# A nanobody against a bacterial tyrosine phosphatase

A tryptophan on a helix is the landmark of this site, which also takes in neighbouring strands and loops. The target is a low molecular weight protein tyrosine phosphatase family protein from Betaproteobacteria, and the binder is a nanobody. All structures and binding changes here are computed by a model that predicts and rates each variant's interface, so none is measured.

Target: MPTDLINVLFICGKNRWRSQTAEQMFAGHPDIACASASLSHDVDVAVTGELLEWAELIFVMEPEHKDKLSDRFKDHLRGKRVVCLGILDHYKYMDPALVKLLRIKVPPHLPGGGQVY

Starting nanobody: QVQLQESGGGLVQAGGSLRLSCAASGHTRNVLIVGWFRQAPGKEREFVGAIERFEGSTSYADSVKDRFTISRDNAKNTVYLEMNNLKPEDTAVYYCAASRSLSAGIPEPSGYHYWGQGTQVTVSS

Structure prediction before any mutation:
């Protein structure tokens, strides 16, 4: 099975609750490697150019996040697929409602037609 | 596929030092965390410490904190475990493991997707 996994990065704006939830949910997916980060500097994992160069598929939670990402890191986004999930900052880490939204919104963009089993 | 190979184990007297290496090959760009675990006979596999790929942040089990140091050489795809002031209770088979999920300080073996074969460290009193 020599095909490389797809490198997936989940990004939040202020905290990492939405992105870290997504990372945890999809960590076992057979066809991806995944990470999460925040656009805020006051977090344990902040977005960096190196992390963006590593990523092949990037999920942001809100359109504002895509704008901020482009403003700060435009050269690192060239050729990258960036998907906005439309998930507002209403959830704590692993909130069941957030898990339900991520289970619906993320898999259609992943290899293998979005199956998470 | 990622293959991990530990080396550097052996016999050492209490108070001594060893450096273990974990060389990675294959699809290594998917590896985001490298962790060290150890297992003494008849015991569960125990977390020792981990290093993340990008910023190089490290975490350690309390039992080895201040005595063990994890470092890396990205050009060689190799992670090191420097063990100082070794004690007989450090005697174990040491395993390196790799995760394709970026979570600093993962202590659970189930969070790791690839495992090495192990290298024996024996600390004599």
């Amino acid at each position: 099975m020599p095909t490389d996994l797809i490198n997936v990065l989940f990004i939040c704006g202020k905290n990492r609750w939405r992105s870290q939830t997504a990372e945890q949910m999809f960590a076992g997916h057979p066809d991806i490697a995944c990470a999460s980060a925040s656009l805020s500097h006051d977090v344990d994992v902040a977005v960096t150019g190196e992390l963006l160069e590593w990523a092949e598929l990037i999920f942001v939670m809100e359109p504002e996040h895509k704008d901020k990402l482009s403003d700060r890191f435009k050269d690192h986004l060239r050729g990258k697929r960036v998907v906005c999930l439309g998930i507002l900052d209403h959830y704590k880490y692993m909130d069941p409602a957030l898990v339900k939204l991520l289970r619906i919104k993320v898999p259609p963009h992943l290899p293998g037609g979005g199956q998470v089993y | 596929q990622v293959q991990l190979q530990e080396s550097g184990g052996g016999l050492v007297q209490a108070g001594g030092s060893l450096r273990l290496s974990c060389a990675a090959s294959g699809h290594t760009r998917n590896v985001l965390i490298v962790g060290w675990f150890r297992q003494a006979p008849g015991k569960e596999r125990e977390f020792v410490g981990a290093i993340e790929r990008f910023e190089g942040s490290t975490s350690y089990a309390d039992s080895v904190k201040d005595r063990f140091t994890i470092s890396r050489d990205n050009a060689k795809n190799t992670v090191y475990l420097e063990m100082n002031n070794l004690k007989p209770e450090d005697t174990a088979v040491y395993y390196c493991a790799a995760s394709r999920s970026l979570s600093a300080g993962i202590p659970e073996p189930s969070g790791y997707h690839y495992w090495g074969q192990g290298t024996q460290v024996t600390v004599s009193s």

Numbering is sequential along each chain, with no antibody scheme. Every mutation is in the binder, and each step modifies and is compared with the current lead, initially the starting nanobody.

## CDR2 and the tip of CDR3

Q: Can E55Y be regarded as beneficial for predicted engagement of the target?

A: No, it appears inconsequential, and the lead stays. In CDR2, E55 has no lasting contact, whereas tyrosine rests on target V45 and hydrogen-bonds to the A46 backbone. Binder R100 meanwhile loses target L5, which may offset the gain.

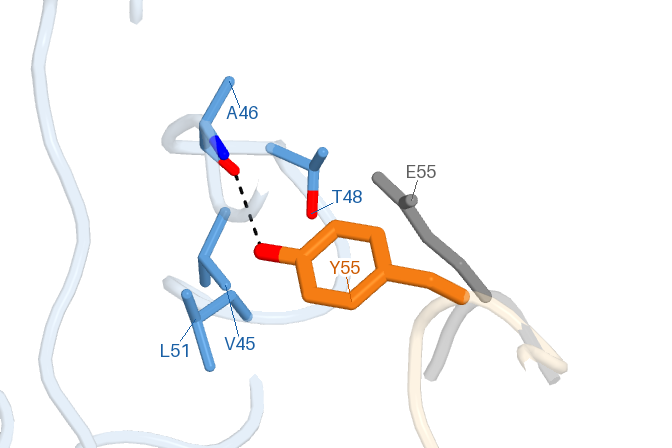
E55Y near target V45, A46 and T48, with the old side chain gray, the new one orange and target residues blue. The close-ups each come from a single predicted structure, whose polar contacts are dashed; the description keeps to bonds found in a majority of the models.

Q: Does S101A + S103T weaken the modelled interaction?

A: No, it tightens, and this becomes the lead. In CDR3, A101 gives up serine's hydrogen bond to target E23 but stays against A27. T103 keeps the side-chain bond to E23 and adds a backbone one, while binder A104 gains a backbone bond to E23 and contact with Q24. The pair seems to turn the loop's backbone donors toward the carboxylate.

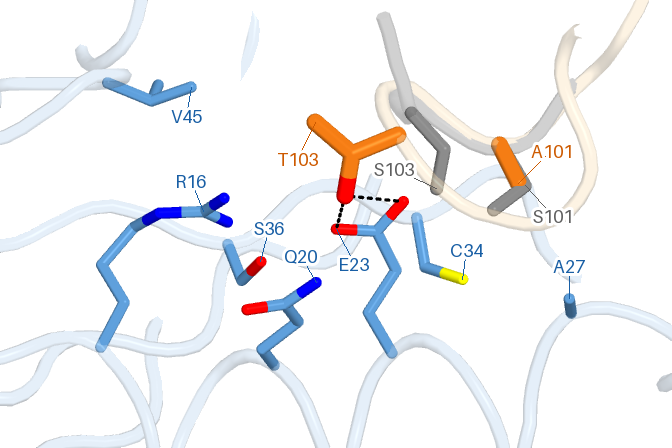
S101A + S103T near target R16, E23 and A27.

## The CDR1 and CDR3 faces

Q: Would L32A + G111A be expected to tighten or loosen the grip?

A: Loosen it greatly, so the lead stays. L32 in CDR1 lies against target W54, while G111 in CDR3 makes no stable contact. The variant cannot be placed reliably. Alanine may leave a gap beside the tryptophan, or the loop may need glycine's flexibility.

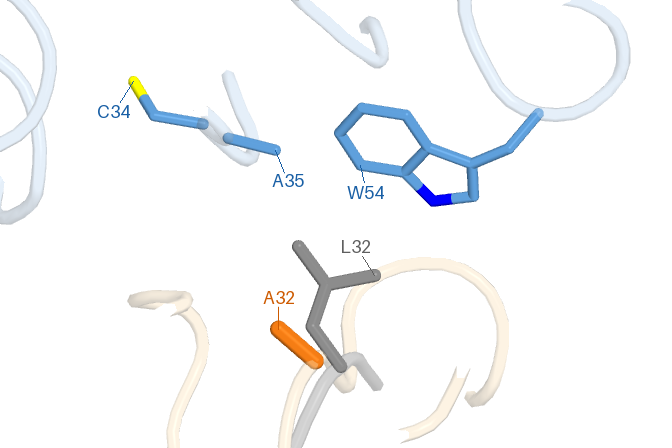
L32A near target C34, A35 and W54.

Q: What is the computed verdict on R29Y + R100V: a help, a hindrance or neither?

A: A major hindrance, and both are dropped. R29 in CDR1 hydrogen-bonds to the backbone of target E53 and W54. R100 in CDR3 stretches across target L5 and A33, bonds to the H29 and I32 backbones, and pairs its main chain with C34. No trustworthy complex emerges. Valine lacks arginine's reach and side-chain donors, though tyrosine could share the blame.

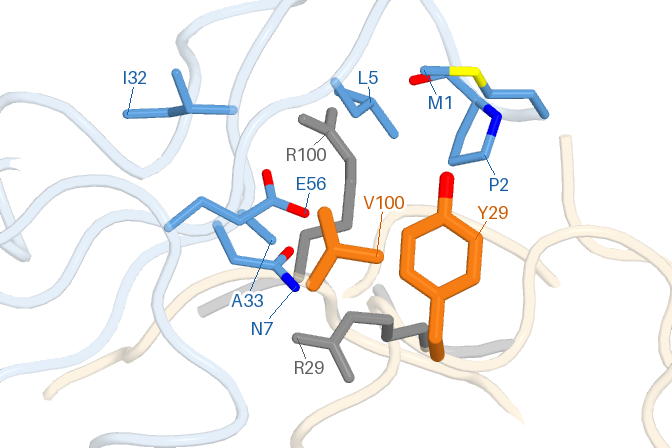
R29Y + R100V laid onto the earlier design's pose, near target L5, I32, A33 and E56.

Q: How would R100K + L102I + G105K change the predicted interaction?

A: It would weaken it sharply, leaving the lead unchanged. All sit in CDR3. Like R100, L102 pairs with the target C34 backbone, and it also bonds to E23 and covers A35. G105 only grazes Q24. With the variant's placement uncertain, the cause is open: lysine keeps R100's charge with fewer donors, isoleucine branches near the backbone, and losing glycine may strain the loop.

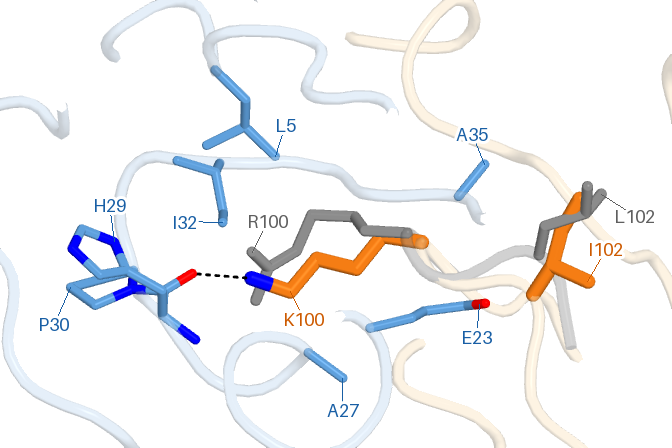
R100K + L102I near target E23, H29, I32 and A35.

Q: Which predicted bin fits N30D + L32F: stronger binder, weaker binder or no change?

A: Much weaker binder, and the lead stays. In CDR1, N30 touches target L5 and hydrogen-bonds to N7, while L32 meets W54. The model finds no convincing arrangement for the variant. Aspartate may be unwelcome near target D4, or phenylalanine may crowd the tryptophan.

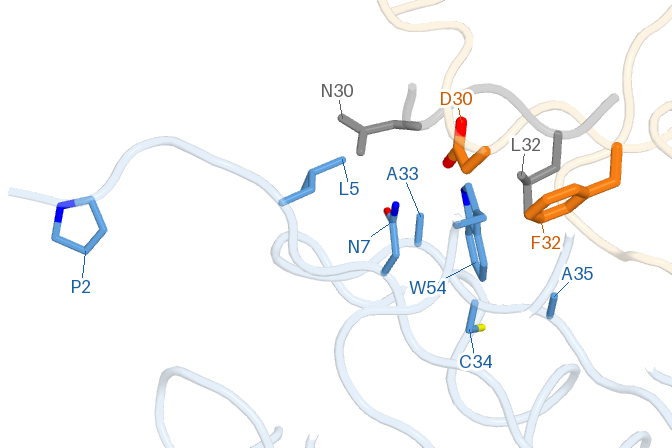
N30D + L32F near target L5, N7 and W54.

Q: Can T103F be considered beneficial for modelled binding?

A: No, it is detrimental and is discarded. The ring at this CDR3 position touches target R16, E23 and V45, and the backbone bond to E23 survives, but the hydroxyl's bond disappears. Extra surface apparently cannot replace a polar partner for that carboxylate.

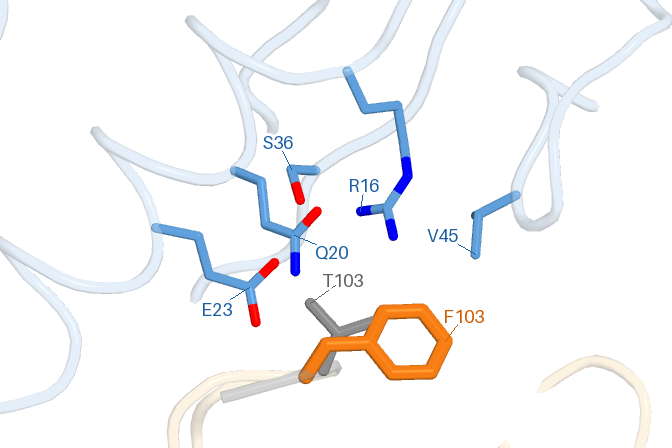
T103F near target R16, E23 and V45.

Q: Does F54M + Y114P weaken the predicted interaction?

A: Yes, severely, so the lead stays. Binder F54 in CDR2 nestles against target E50, L51 and W54, while Y114 at the end of CDR3 brushes L5. The variant has no dependable docked position. Flexible methionine may fill the ring's place poorly, or proline may distort the loop's base.

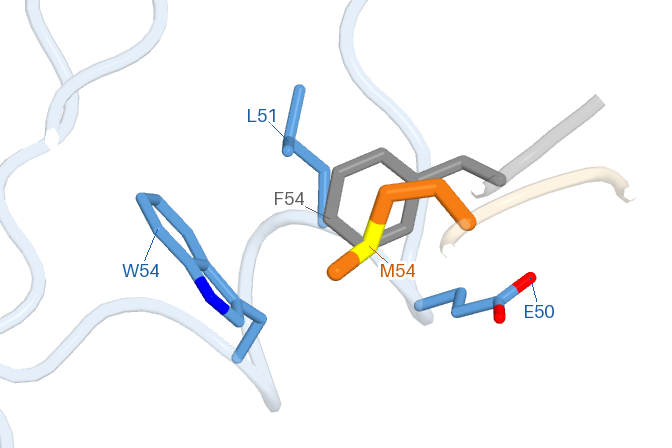
F54M near target E50, L51 and W54.

Q: In the model, would R100H + G105R tighten or loosen the grip?

A: Loosen it considerably, and neither CDR3 mutation is kept. H100 retains arginine's contacts with target L5, A33, I32 and C34 but loses the bond to H29. R105, like glycine, only skims Q24, and binder A104 loses its contact there. Histidine's shorter reach and a disturbed loop tip are both plausible causes.

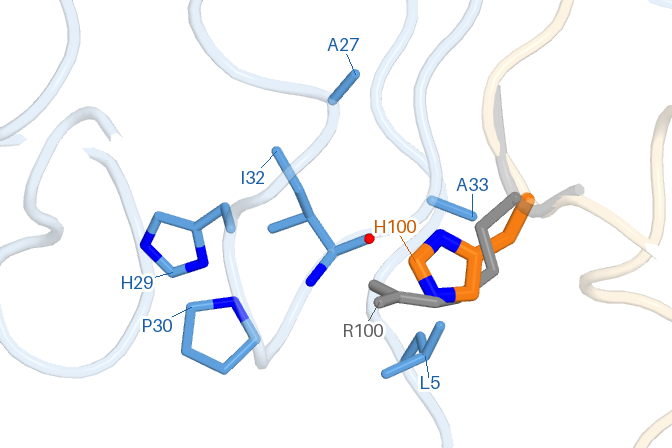
R100H near target L5, H29, I32 and A33.

## The rim of the interface

Q: Is V34I + S57R + P107G predicted to be a help, a hindrance or neither?

A: A help, and all are carried into the new lead. Binder positions 34 (CDR1) and 107 (CDR3) make no persistent target contact before or after. In CDR2, S57 is also out of contact, but arginine just reaches target D44 and V45. Charge attraction or loop reshaping might contribute, but the contacts explain little.

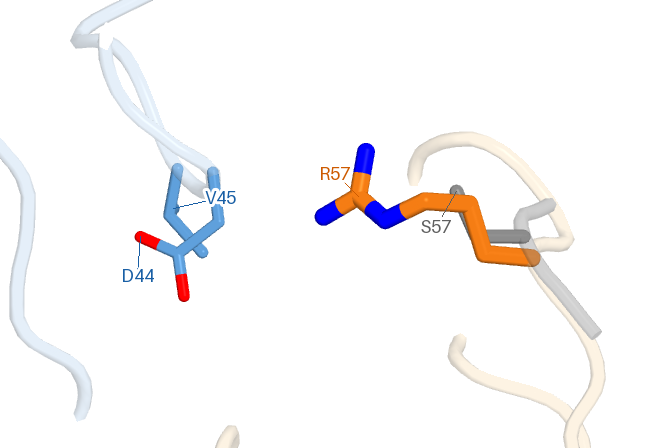
S57R near target D44 and V45.

Q: How would N30Y + I33A change the computed interaction?

A: It would strengthen it, making a new lead. In CDR1, Y30 trades asparagine's bond to target N7 for a broad contact across L5, N7 and A33. Binder position 33 stays off the target, while L32 gains target C34 and R57 settles against D44. The ring plausibly suits this partly nonpolar surface, though I33A may help seat the loop.

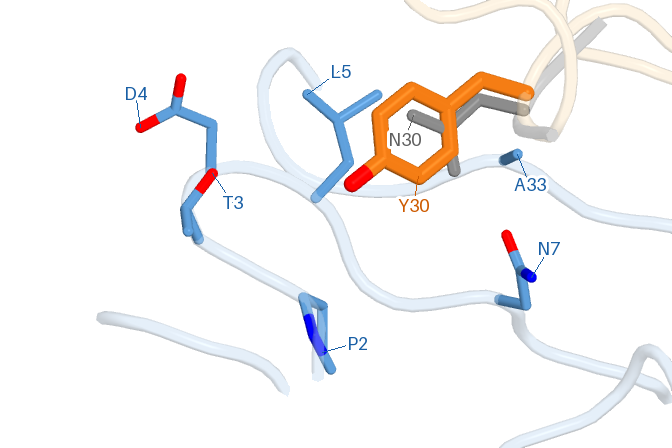
N30Y near target D4, L5, N7 and A33.

Q: Where does the prediction sort R100Y + A101W: stronger, weaker or unchanged?

A: Far weaker, so the lead stays. In CDR3, R100 bonds to the backbone of target H29 and I32, and A101 sits against A27. The modelled complex becomes unreliable. Tyrosine probably cannot reproduce those bonds, and tryptophan may overfill alanine's space.

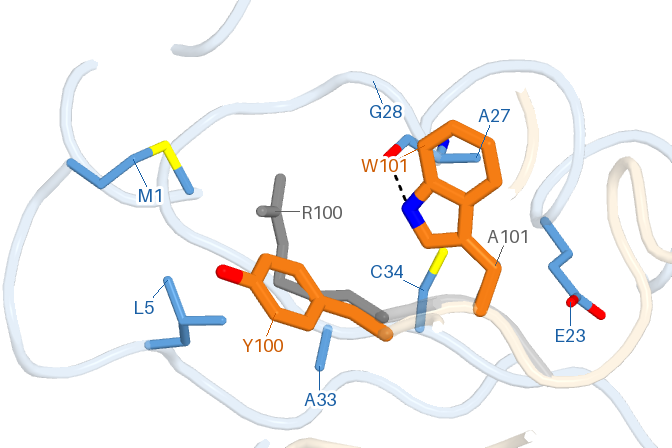
R100Y + A101W near target L5, A27 and A33.

Q: Can R29G be regarded as beneficial for predicted engagement?

A: No, it looks inconsequential and is not adopted. In this lead, R29 of CDR1 has a salt bridge to target E56 and a backbone bond to W54, whereas glycine only grazes W54. The arginine seems dispensable, perhaps because exposed salt bridges often add little. That makes R100V the likelier problem in R29Y + R100V, unless tyrosine itself interferes.

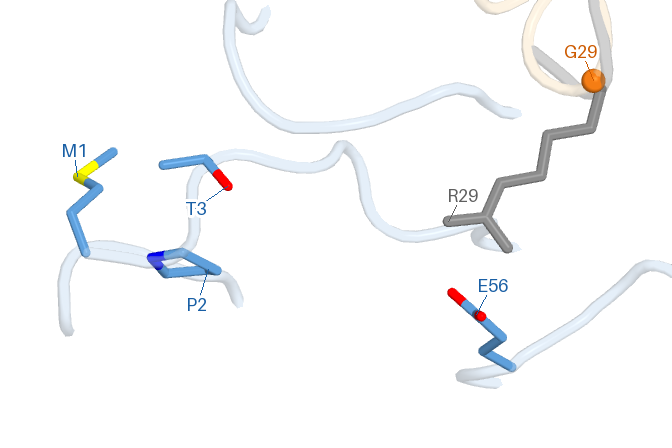
R29G near target P2 and E56.

Q: Does E55H weaken the modelled interaction?

A: No, it tightens, and H55 joins the lead. In CDR2, glutamate only skims target T48, while histidine leans on V45 and bonds to the A46 backbone. Binder R57 exchanges a bond to the backbone of target D44 for a salt bridge with that residue. E55Y makes the same V45 and A46 contacts without benefit, but in a lead lacking R57. Removing a nearby negative charge may therefore free R57 to pair with D44, or histidine may simply fit better.

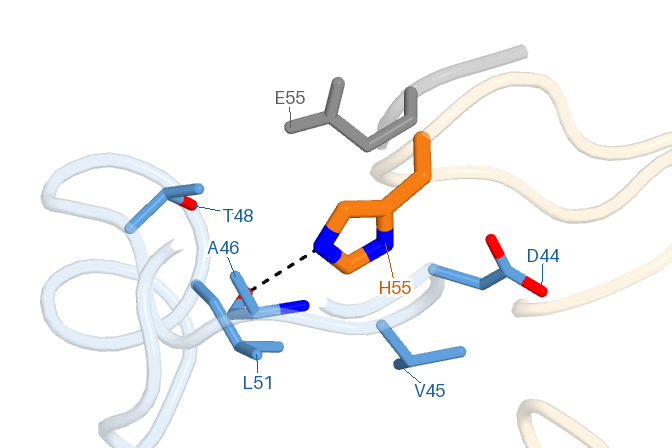
E55H near target D44, V45 and A46.

## Between the target's helices

Q: Would R53K + L102Y be expected to tighten or loosen the grip?

A: Loosen it, so the lead stays. In CDR2, lysine loses R53's faint contact with target W54. In CDR3, Y102 preserves leucine's contacts with target E23, C34 and A35 and adds V45, while binder L32 gains target A33. These contacts do not explain the decline.

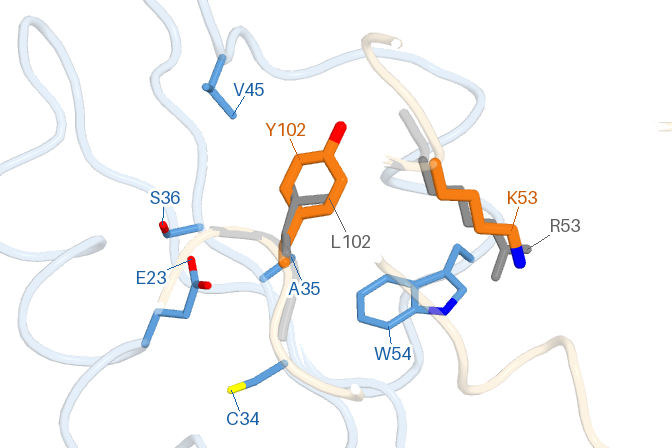
R53K + L102Y near target A35, V45 and W54.

Q: What is the model's verdict on F54D + R57Y: help, hindrance or neither?

A: A serious hindrance, and both CDR2 mutations are dropped. Binder F54 covers target E50, L51 and W54, and R57 pairs with D44 despite the nearby positive charge of target R16. The variant's position cannot be trusted. Aspartate brings negative charge to a greasy patch beside E50, and tyrosine cannot form the salt bridge, so either could be responsible.

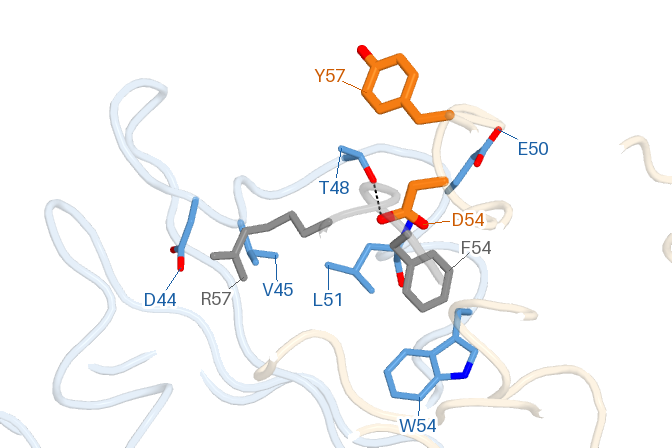
F54D + R57Y near target D44, E50, L51 and W54.

Q: How would L102D + A104D change the predicted interaction?

A: It would weaken it greatly, and the lead stays. In CDR3, D102 keeps the backbone bond to target E23 but brings a like charge close and loses C34 and A35. D104 swaps alanine's contacts with E23 and Q24 for a bond to target Y93. Binder T103 loses its bond to target R16, and CDR1 loses contacts too. Repulsion from E23 probably shifts the loop.

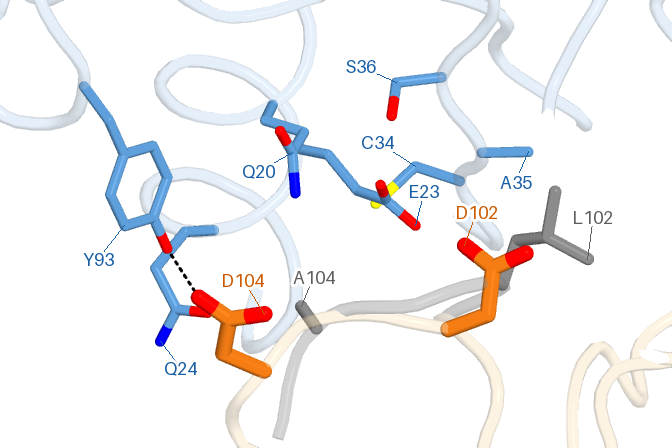
L102D + A104D near target E23, Q24, C34 and Y93.

Q: Which predicted bin fits F54V + R57K: stronger, weaker or no change?

A: Much weaker, leaving the lead as it is. In CDR2, valine keeps target L51 but loses E50 and W54, and lysine only brushes D44, without arginine's salt bridge. Binder Y30 loses target A33, and H55 loses V45. Conserving hydrophobicity and charge seems insufficient when shape changes, though the two effects cannot be separated.

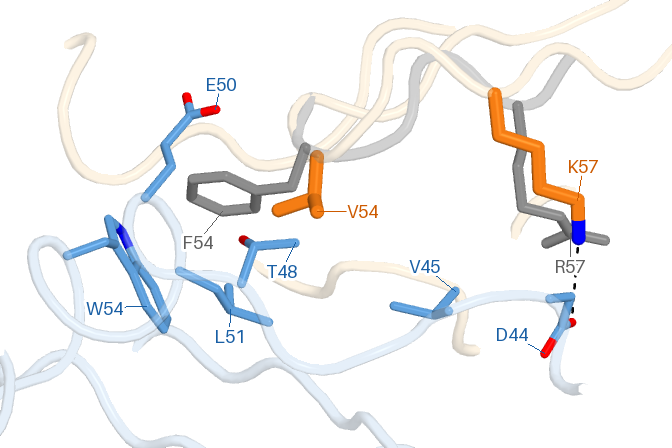
F54V + R57K near target D44, E50, L51 and W54.

## What the target wants

The best design carries N30Y + I33A + V34I + E55H + S57R + S101A + S103T + P107G. It has a confidently modelled interface and is predicted to bind far better than the start.

Final nanobody: QVQLQESGGGLVQAGGSLRLSCAASGHTRYVLAIGWFRQAPGKEREFVGAIERFHGRTSYADSVKDRFTISRDNAKNTVYLEMNNLKPEDTAVYYCAASRALTAGIGEPSGYHYWGQGTQVTVSS

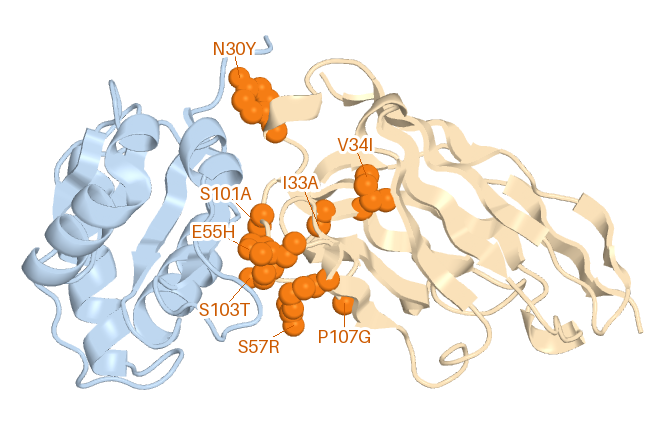
The final complex, with the target pale blue, the binder pale orange and side chains that differ from the start as orange spheres.

In CDR3, the predictions favor R100 lying over target L5 and A33, and L102 over A35, both pairing with the C34 backbone. They favor small residues at 101 and 104 and a hydroxyl at 103, with the backbone of 102 to 104 bonding to target E23.

Around target W54, they favor keeping binder L32 and the aromatic F54. At the rim, they favor Y30 across target L5 and N7, H55 against V45 and A46, and R57 paired with D44, while R29's side chain appears optional.

The predictions argue against acidic residues near target E23, a phenyl ring at 103, and replacing binder L32, F54 or R100. Apart from the ring at 103, these warnings come from combined mutations, so the cost of each alone remains uncertain.